The site posed a problem of mixed chemistry: a largely helical surface where aromatic rings lay among acidic and basic side chains. A binder had to cover those rings without burying charges or polar groups that had no partner. The target was a Nitrosopumilus output domain-containing protein from an uncultured archaeon, and the binder was an antibody Fv.

Target sequence: MLPDINKVKKALVSLALEESLLEIGGSKLLHDVFRILYEKFQSYLPDCYDHPEYLRGVFSELDSGTADVFLESINEKLEEFAYQKPIGEFLLKISKIKCKVI

Starting design: VH: QVQLPESGPRLVKPSETLSLTCSVSGESITAENTSWTWIRQHPGKGLEWIGNIPSIDNIKYSPSLKTRLTISIDTSKNQFYLRLNSATAADTAVYYCARQKGSSSSSSGKSRLKAVWGQGTTVTVSS VL: DIVMTQSPLSLPVTPGEPASISCRSSQSQGLGRRSNDVDWYLQKPGQSPQLLIYLNSYRLSGVPDRFSGSGSGTYFTLKISRVEAEDVGVYYCMQADPNGRTFGQGTKVEIK

Modelled complex:
């Protein structure tokens, strides 16, 4: 067993977020999201695992099409891990957050 | 205008608790897109980050101070606090509080971040 | 923990000439390949520190455009294209990660 399973889950989620943004809009989109998180929450991409509400700020700043693709990409990248309760709960939370923003 | 006076005892005995208050005037401490920070500067040395409040639910602490450190907020008094237990001479420093405020707009080309710092308060830990 | 190493530690300048300060991080990218951008602070003589630049290159409101920042990975640079007398003070880089924030030792800029 891994000694810090929550650290691994945080890393998985953070990687999914980063890879999604890079695939959608490259370094420019990734840095735009860094700027949103920094300016609104003084926070960084990995913090979204423990604070999924920070993604409300991200979704509201992105155009609607980009935000849709971002959520879809996150779901796809974490799909195989969604059986783990904390990951499944994270995915559910961000879907609800996105629905309320849009 | 936002002002951030720091206050608290200037002399603290070793092993006692160092306690400081940052009083926020000109703005609510619960304002959106706003983060509150403690930084200190040791005599003749550079800056050291102590901790900050990026949001009311998310307080971050310096790993080296974390076991002795509490940062808290009182929204009714519009103040935030620094409490450092088991003070030693190594805690002698000028302590600053600071606020950073962003915009909800993503306008390009110009910075949307604003920053305000307190004047600093010197705390000496000595017998 | 990150260690931020600044160079030079002391930088005597002549007004009107360029100046350059470097900052190196002991850590590369963390988990998730995130770029570890830096912020730059200035503490003028007798004043509180002030944020100049965040996320490598964004200037705060009121910061002159003669200040520019750049870098990636573990190496970052602050440049002043034409130093003015009001630019004297101690410059600090700072890098943040999810666990904390670390300042460099400072670079004292002063007139020759």
């Amino acid at each position: 067993m891994l000694p810090d399973i929550n650290k691994v889950k945080k890393a998985l989620v953070s990687l999914a977020l980063e890879e999604s943004l890079l695939e959608i809009g490259g370094s420019k989109l990734l840095h735009d999201v860094f700027r949103i998180l920094y300016e609104k929450f003084q926070s960084y991409l990995p913090d979204c695992y423990d604070h999924p509400e920070y993604l409300r700020g991200v979704f509201s700043e992105l155009d609607s099409g980009t935000a849709d693709v971002f959520l879809e990409s996150i779901n796809e990248k974490l799909e195989e891990f969604a059986y783990q309760k904390p990951i499944g709960e994270f995915l559910l939370k961000i879907s609800k957050i996105k629905c309320k923003v849009i | 205008q936002v002002q951030l006076p720091e206050s608290g005892p200037r002399l603290v005995k070793p092993s006692e608790t160092l306690s400081l208050t940052c009083s926020v005037s000109g703005e609510s401490i619960t304002a959106e897109n706003t983060s509150w920070t403690w930084i200190r500067q040791h005599p003749g040395k550079g800056l050291e980050w102590i901790g900050n409040i990026p949001s009311i639910d998310n307080i971050k602490y310096s790993p080296s101070l974390k076991t002795r450190l509490t940062i808290s907020i009182d929204t009714s008094k519009n103040q935030f606090y620094l409490r450092l237990n088991s003070a030693t001479a190594a805690d002698t420093a000028v302590y600053y509080c600071a606020r950073q405020k962003g915009s909800s707009s993503s306008s390009s080309g110009k910075s949307r971040l604003k920053a305000v710092w307190g004047q600093g308060t010197t705390v000496t830990v000595s017998s | 923990d990150i260690v931020m190493t600044q160079s030079p530690l002391s930088l005597p300048v002549t007004p009107g000439e360029p100046a350059s300060i470097s900052c190196r991080s002991s850590q590369s990218q963390g988990l998730g390949r995130r770029s570890n951008d830096v912020d730059w602070y200035l503490q003028k003589p007798g004043q509180s520190p002030q944020l100049l630049i965040y996320l490598n290159s964004y200037r705060l409101s009121g910061v002159p455009d003669r200040f520019s920042g750049s870098g990636s990975g573990t190496y970052f640079t602050l440049k002043i294209s034409r130093v003015e007398a009001e630019d004297v003070g101690v410059y600090y880089c700072m890098q943040a990660d999810p666990n904390g924030r670390t300042f460099g030792q400072g670079t004292k800029v002063e007139i020759k």

All structures and outcomes here were computed, and none was confirmed by experiment. Binder residues carry H: for the heavy chain or L: for the light chain, numbered sequentially along each, and target residues have no prefix. Each trial was compared with the parent, the best design up to that point.

## Trial 1

Binding was examined for H:N58H with H:S104I, and the prediction was a loss relative to the parent. H:N58, in CDR-H2, had rested against H51 and hydrogen bonded to Y54, while H:S104, in CDR-H3, only grazed K40 and E61. The variant could not be placed reliably, so its contacts offered no explanation. The starting design remained the parent.

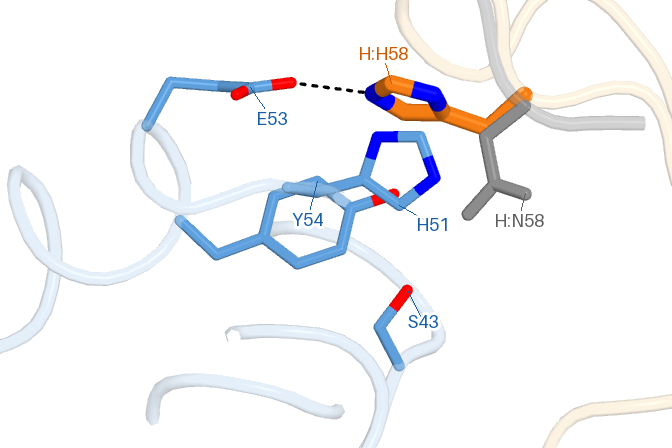
H:N58H near H51 and Y54, with the old side chain gray, the new one orange and target residues blue. These views use one predicted model apiece and draw its polar contacts as dashes; the text goes by what most predictions agree on, which may be fewer bonds.

## Trial 2

In this binder, H:S35T with L:L55T greatly reduced predicted binding. H:S35, in CDR-H1, had touched Q42, and L:L55, in CDR-L2, had lain against R35 and Y38. No dependable pose emerged. Threonine branches close to the backbone, so it may have crowded the first position or offered too little hydrophobic reach at the second. Neither replacement was kept.

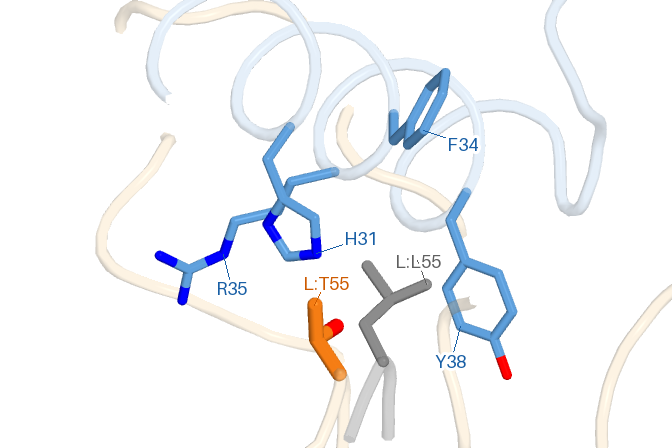
L:L55T laid onto the parent's pose, with H31, F34, R35 and Y38.

## Trial 3

With L:D37F and L:Y58F, the binder was predicted to bind much more tightly. The aspartate in CDR-L1 had scarcely reached H31, whereas L:F37 met both H31 and F34. In CDR-L2, L:F58 retained the contact with R35 and added H31. Nearby, L:S35 gained a hydrogen bond to E18, and L:L55 a backbone hydrogen bond to H31. Exchanging a charge for a ring plausibly suited this aromatic patch, although the replacements were not tested separately. The variant became the parent.

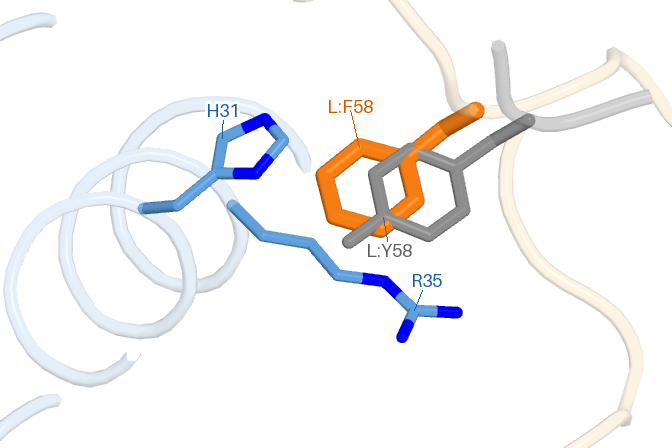
L:Y58F beside H31 and R35.

## Trial 4

For L:R34K, L:S35H and L:P98M together, the computed result was weaker binding than the parent's. L:R34, in CDR-L1, had touched L15, formed a backbone hydrogen bond to E18 and made a salt bridge with E19. Lysine preserved the charge but held no lasting contact. L:H35 still hydrogen bonded to E18 and reached L30 and F34, while L:M98, in CDR-L3, kept P46 and traded Y44 for K10. The new contacts apparently did not make up for those lost, and the parent stayed.

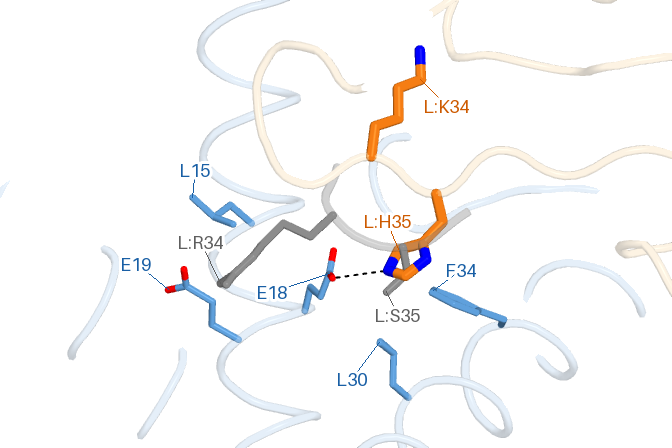
L:S35H and L:R34K among L15, E18, E19, L30 and F34.

## Trial 5

L:F58Y, a reversion, combined with L:P98E to boost predicted binding. The restored tyrosine kept R35 but left H31, and the glutamate kept P46 but left Y44. L:F37 moved from H31 to Y44 while staying against F34. In CDR-H3, H:Q100 gained a hydrogen bond to Q42, and H:G102 bonded to E39 backbone to backbone.

An unfavorable approach between H:K60 and K10 also disappeared. The gain may have come from this resettling, since L:E98 formed no salt bridge of its own. Both replacements were carried forward.

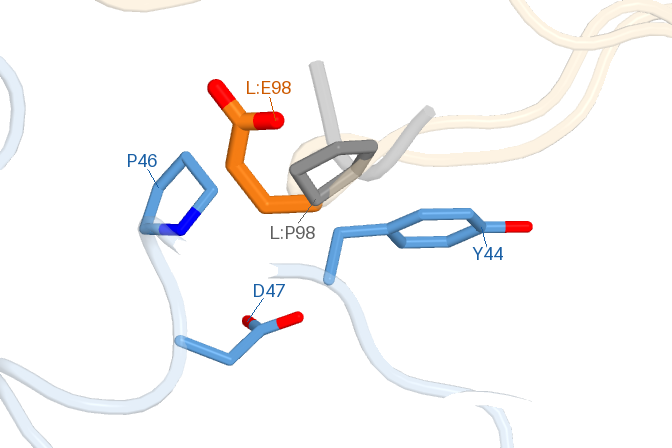
L:P98E near Y44, P46 and D47.

## Trial 6

With H:S35V, H:L113V and L:Y54R, the modelled binder appeared to bind far less tightly. H:S35 had hydrogen bonded to Q42, which a valine side chain cannot do. H:L113 in CDR-H3 and the framework residue L:Y54 had both covered Y38 and E39, with the tyrosine also hydrogen bonding to E39. Shortening one and removing the other's ring may have undone that cover, but no trustworthy pose was available to show it. All were discarded.

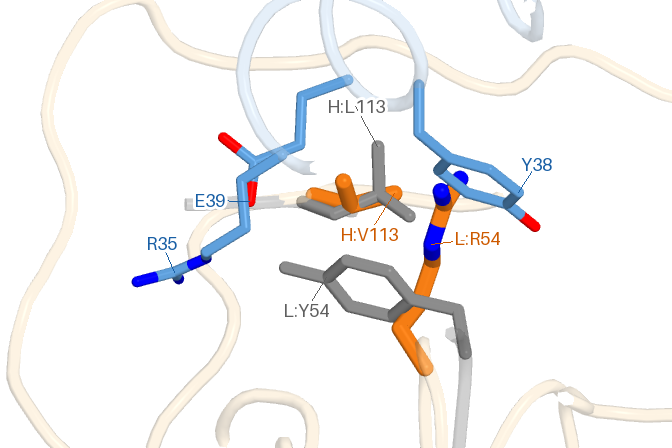
L:Y54R and H:L113V laid onto the parent's pose, with R35, Y38 and E39.

## Trial 7

The variant bearing L:S35N and L:F37I showed a large loss in predicted binding. L:N35 hydrogen bonded to E18, where the serine had only brushed F34. L:I37 kept F34 but no longer reached Y44, suggesting that isoleucine could not span the gap as the ring had. The hydrogen bonds from H:Q100 to Q42 and from H:G102 to E39 also vanished. The parent was retained.

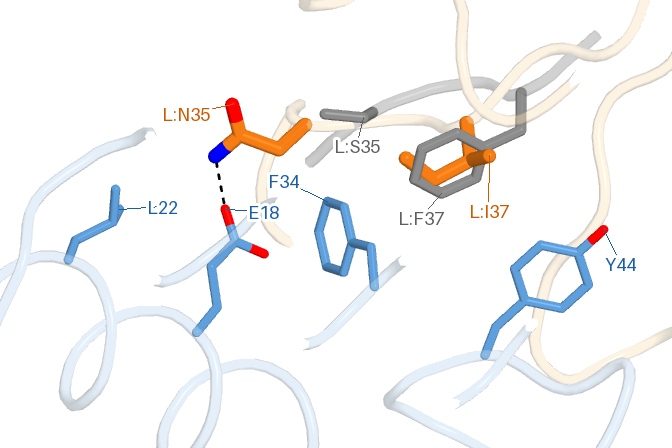
L:F37I and L:S35N with E18, L22, F34 and Y44.

## Trial 8

Together, L:F37L and L:L55G sharply reduced predicted binding. Leucine at L:37 still touched both F34 and Y44. Glycine at L:55, however, gave up the side-chain contacts with F34, R35 and Y38, leaving only a backbone hydrogen bond to H31. H:Q100 also switched from Q42 to Y38. A hollow over the target helix seemed the likelier cost, although the smaller residue at L:37 could have contributed. Neither was adopted.

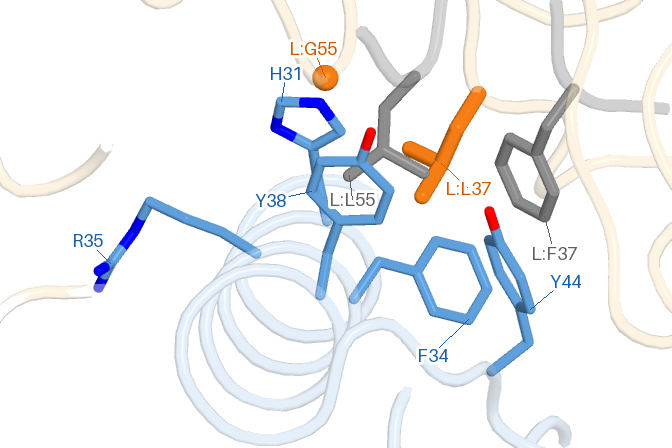
L:F37L and L:L55G facing H31, F34, R35, Y38 and Y44.

## Trial 9

With L:F37Y and L:R101I, the binder was expected to hold the target much less tightly. L:Y37 met H31 and F34 instead of F34 and Y44. L:R101, in CDR-L3, had hydrogen bonded to the backbone of Q42, whereas isoleucine, lacking a side-chain donor, found no stable partner. The binder shifted, and H:S35 and H:N58 lost their holds on Q42, H51 and Y54. Either the added hydroxyl or the missing arginine could have caused this. The parent was unchanged.

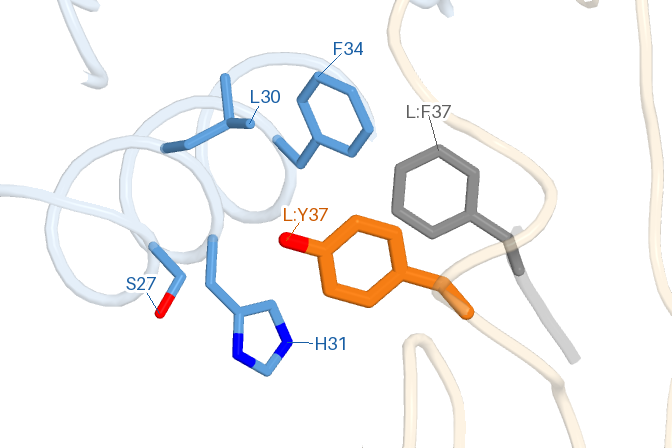
L:F37Y with S27, L30, H31 and F34, the parent laid onto the new pose.

## Trial 10

Binding was assessed for H:N58Y with L:D39E, and the prediction was parity with the parent. H:Y58 exchanged the asparagine's hydrogen bonds to H51 and Y54 for one to D47, while lying against H51 and Y54. L:E39, in CDR-L1, touched and hydrogen bonded to Y38 as the aspartate had. These looked like even trades, and the room for tyrosine argued against bulk at H:58 as the cause of the loss in trial 1. The parent was kept.

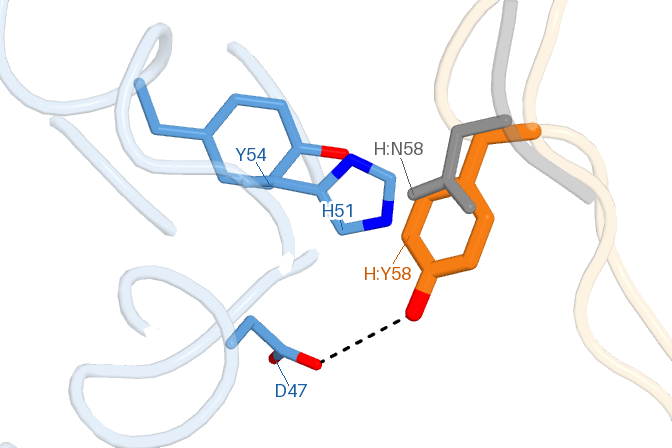
H:N58Y beside D47, H51 and Y54.

## Trial 11

The combination of L:G32S, L:R34Y and L:D97N improved predicted binding. In CDR-L1, L:S32 hydrogen bonded to E18, where glycine had merely skirted A11 and S14. L:Y34 surrendered the arginine's salt bridges with E18 and E19 but settled against E18, L30, H31 and F34. L:N97, in CDR-L3, stayed as marginal to Y44 as the aspartate had been. Broad ring contact, with serine tending to E18, plausibly outweighed the lost charge pairing. All three entered the new parent.

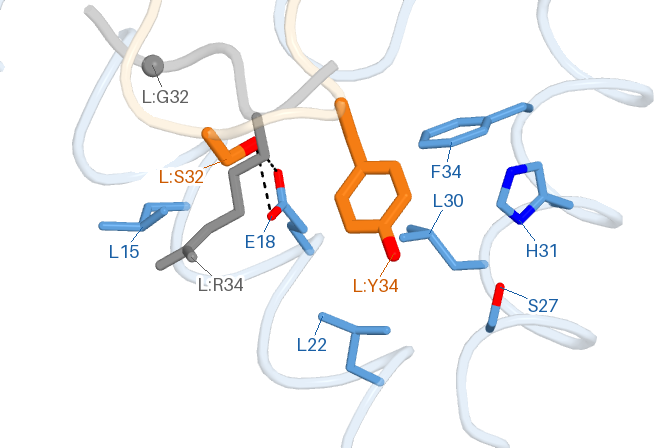
L:R34Y and L:G32S among L15, E18, L22, L30, H31 and F34.

## Trial 12

With H:Q100W and L:A96W, predicted binding was far weaker. H:W100 lost the glutamine's hydrogen bond to Q42 and only skimmed Y38 and Q42. L:W96, in CDR-L3, pressed against Y38, Q42, S43 and Y44, where alanine had hardly touched Y44. Despite this added contact, the backbone bond between H:G102 and E39 broke, suggesting that the large rings disturbed the fit. Both were dropped.

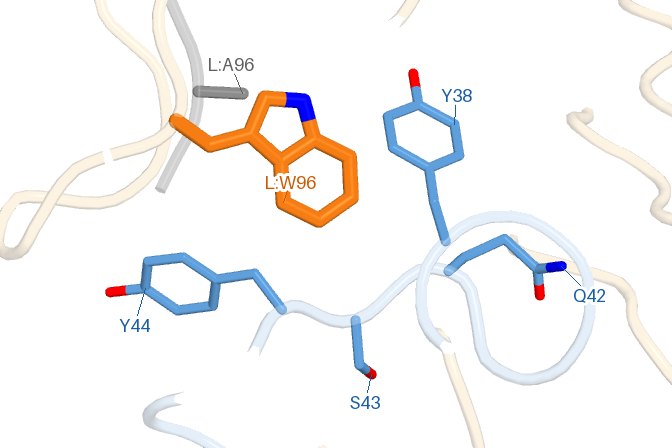
L:A96W against Y38, Q42, S43 and Y44.

## Trial 13

For H:S35T, L:Y58G and L:A96M, the computed outcome was a large loss of binding. H:T35 touched Q42 without the serine's hydrogen bond, and L:G58 abandoned R35. L:M96 extended to Y38 and S43, but the pose moved and H:Q100 lost its hydrogen bond to Q42. Crowding at L:96 would fit both this trial and trial 12, though neither isolated it. The parent stood.

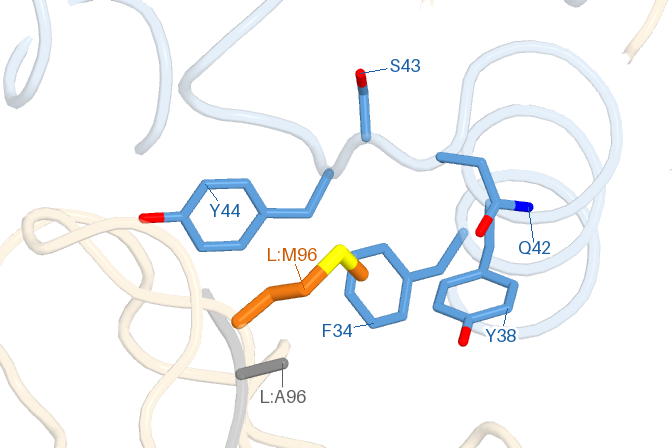
L:A96M near F34, Y38, Q42, S43 and Y44.

## Trial 14

H:N58G with H:L113P markedly lowered predicted binding. Glycine lost the hydrogen bonds to H51 and Y54 and was left just within reach of H51. H:P113 still contacted Y38 and E39, but proline restricts the backbone and may have reshaped CDR-H3. The binder shifted, separating H:N33 from K40 and H:S35 from Q42, and breaking the backbone bond between H:G102 and E39. Neither replacement was retained.

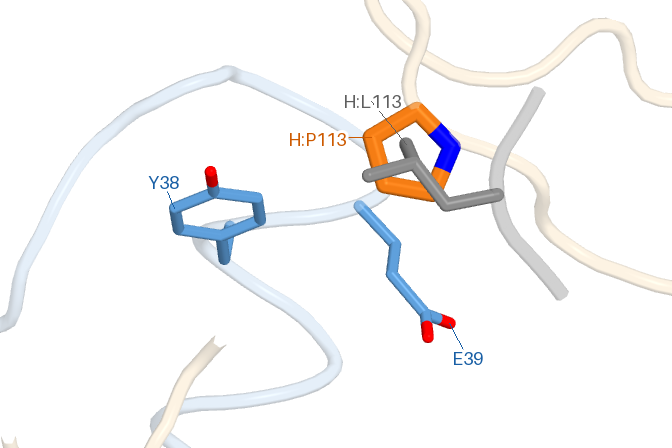
H:L113P beside Y38 and E39.

## The resulting design

The best design came from trial 11. It differed from the start by L:G32S, L:R34Y, L:D37F, L:D97N and L:P98E, and was predicted to bind far better, with a confidently modelled interface.

Final design: VH: QVQLPESGPRLVKPSETLSLTCSVSGESITAENTSWTWIRQHPGKGLEWIGNIPSIDNIKYSPSLKTRLTISIDTSKNQFYLRLNSATAADTAVYYCARQKGSSSSSSGKSRLKAVWGQGTTVTVSS VL: DIVMTQSPLSLPVTPGEPASISCRSSQSQGLSRYSNFVDWYLQKPGQSPQLLIYLNSYRLSGVPDRFSGSGSGTYFTLKISRVEAEDVGVYYCMQANENGRTFGQGTKVEIK

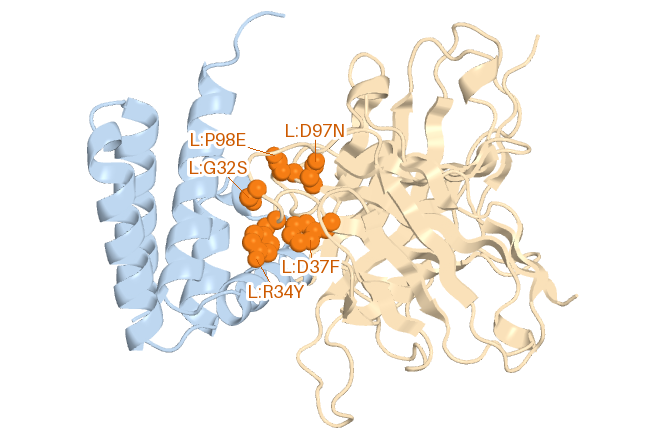
The final complex, with the target pale blue, the binder pale orange and side chains that differ from the start as orange spheres.

## What the target wanted

The predictions favored broad hydrophobic cover along the helix from L30 to Y38 and across to Y44: tyrosine at L:34, phenylalanine at L:37 and leucine at L:55. H:L113 and L:Y54 extended that cover over Y38 and E39, and either tyrosine or phenylalanine at L:58 could lie against R35.

Around this patch, they favored well-placed polar groups. H:S35, H:Q100 and L:R101 hydrogen bonded to Q42, L:S32 to E18, L:D39 to Y38, and the H:G102 backbone to E39. H:K60 paired with D47, and asparagine or tyrosine at H:58 engaged H51 and Y54.

The predictions disfavored variants that shrank L:55 or H:113, put glycine at either chain's position 58, replaced L:F37, branched H:35, enlarged L:96 or removed the polar partners of Q42. Because replacements always came in groups, these preferences remained inferences about individual positions.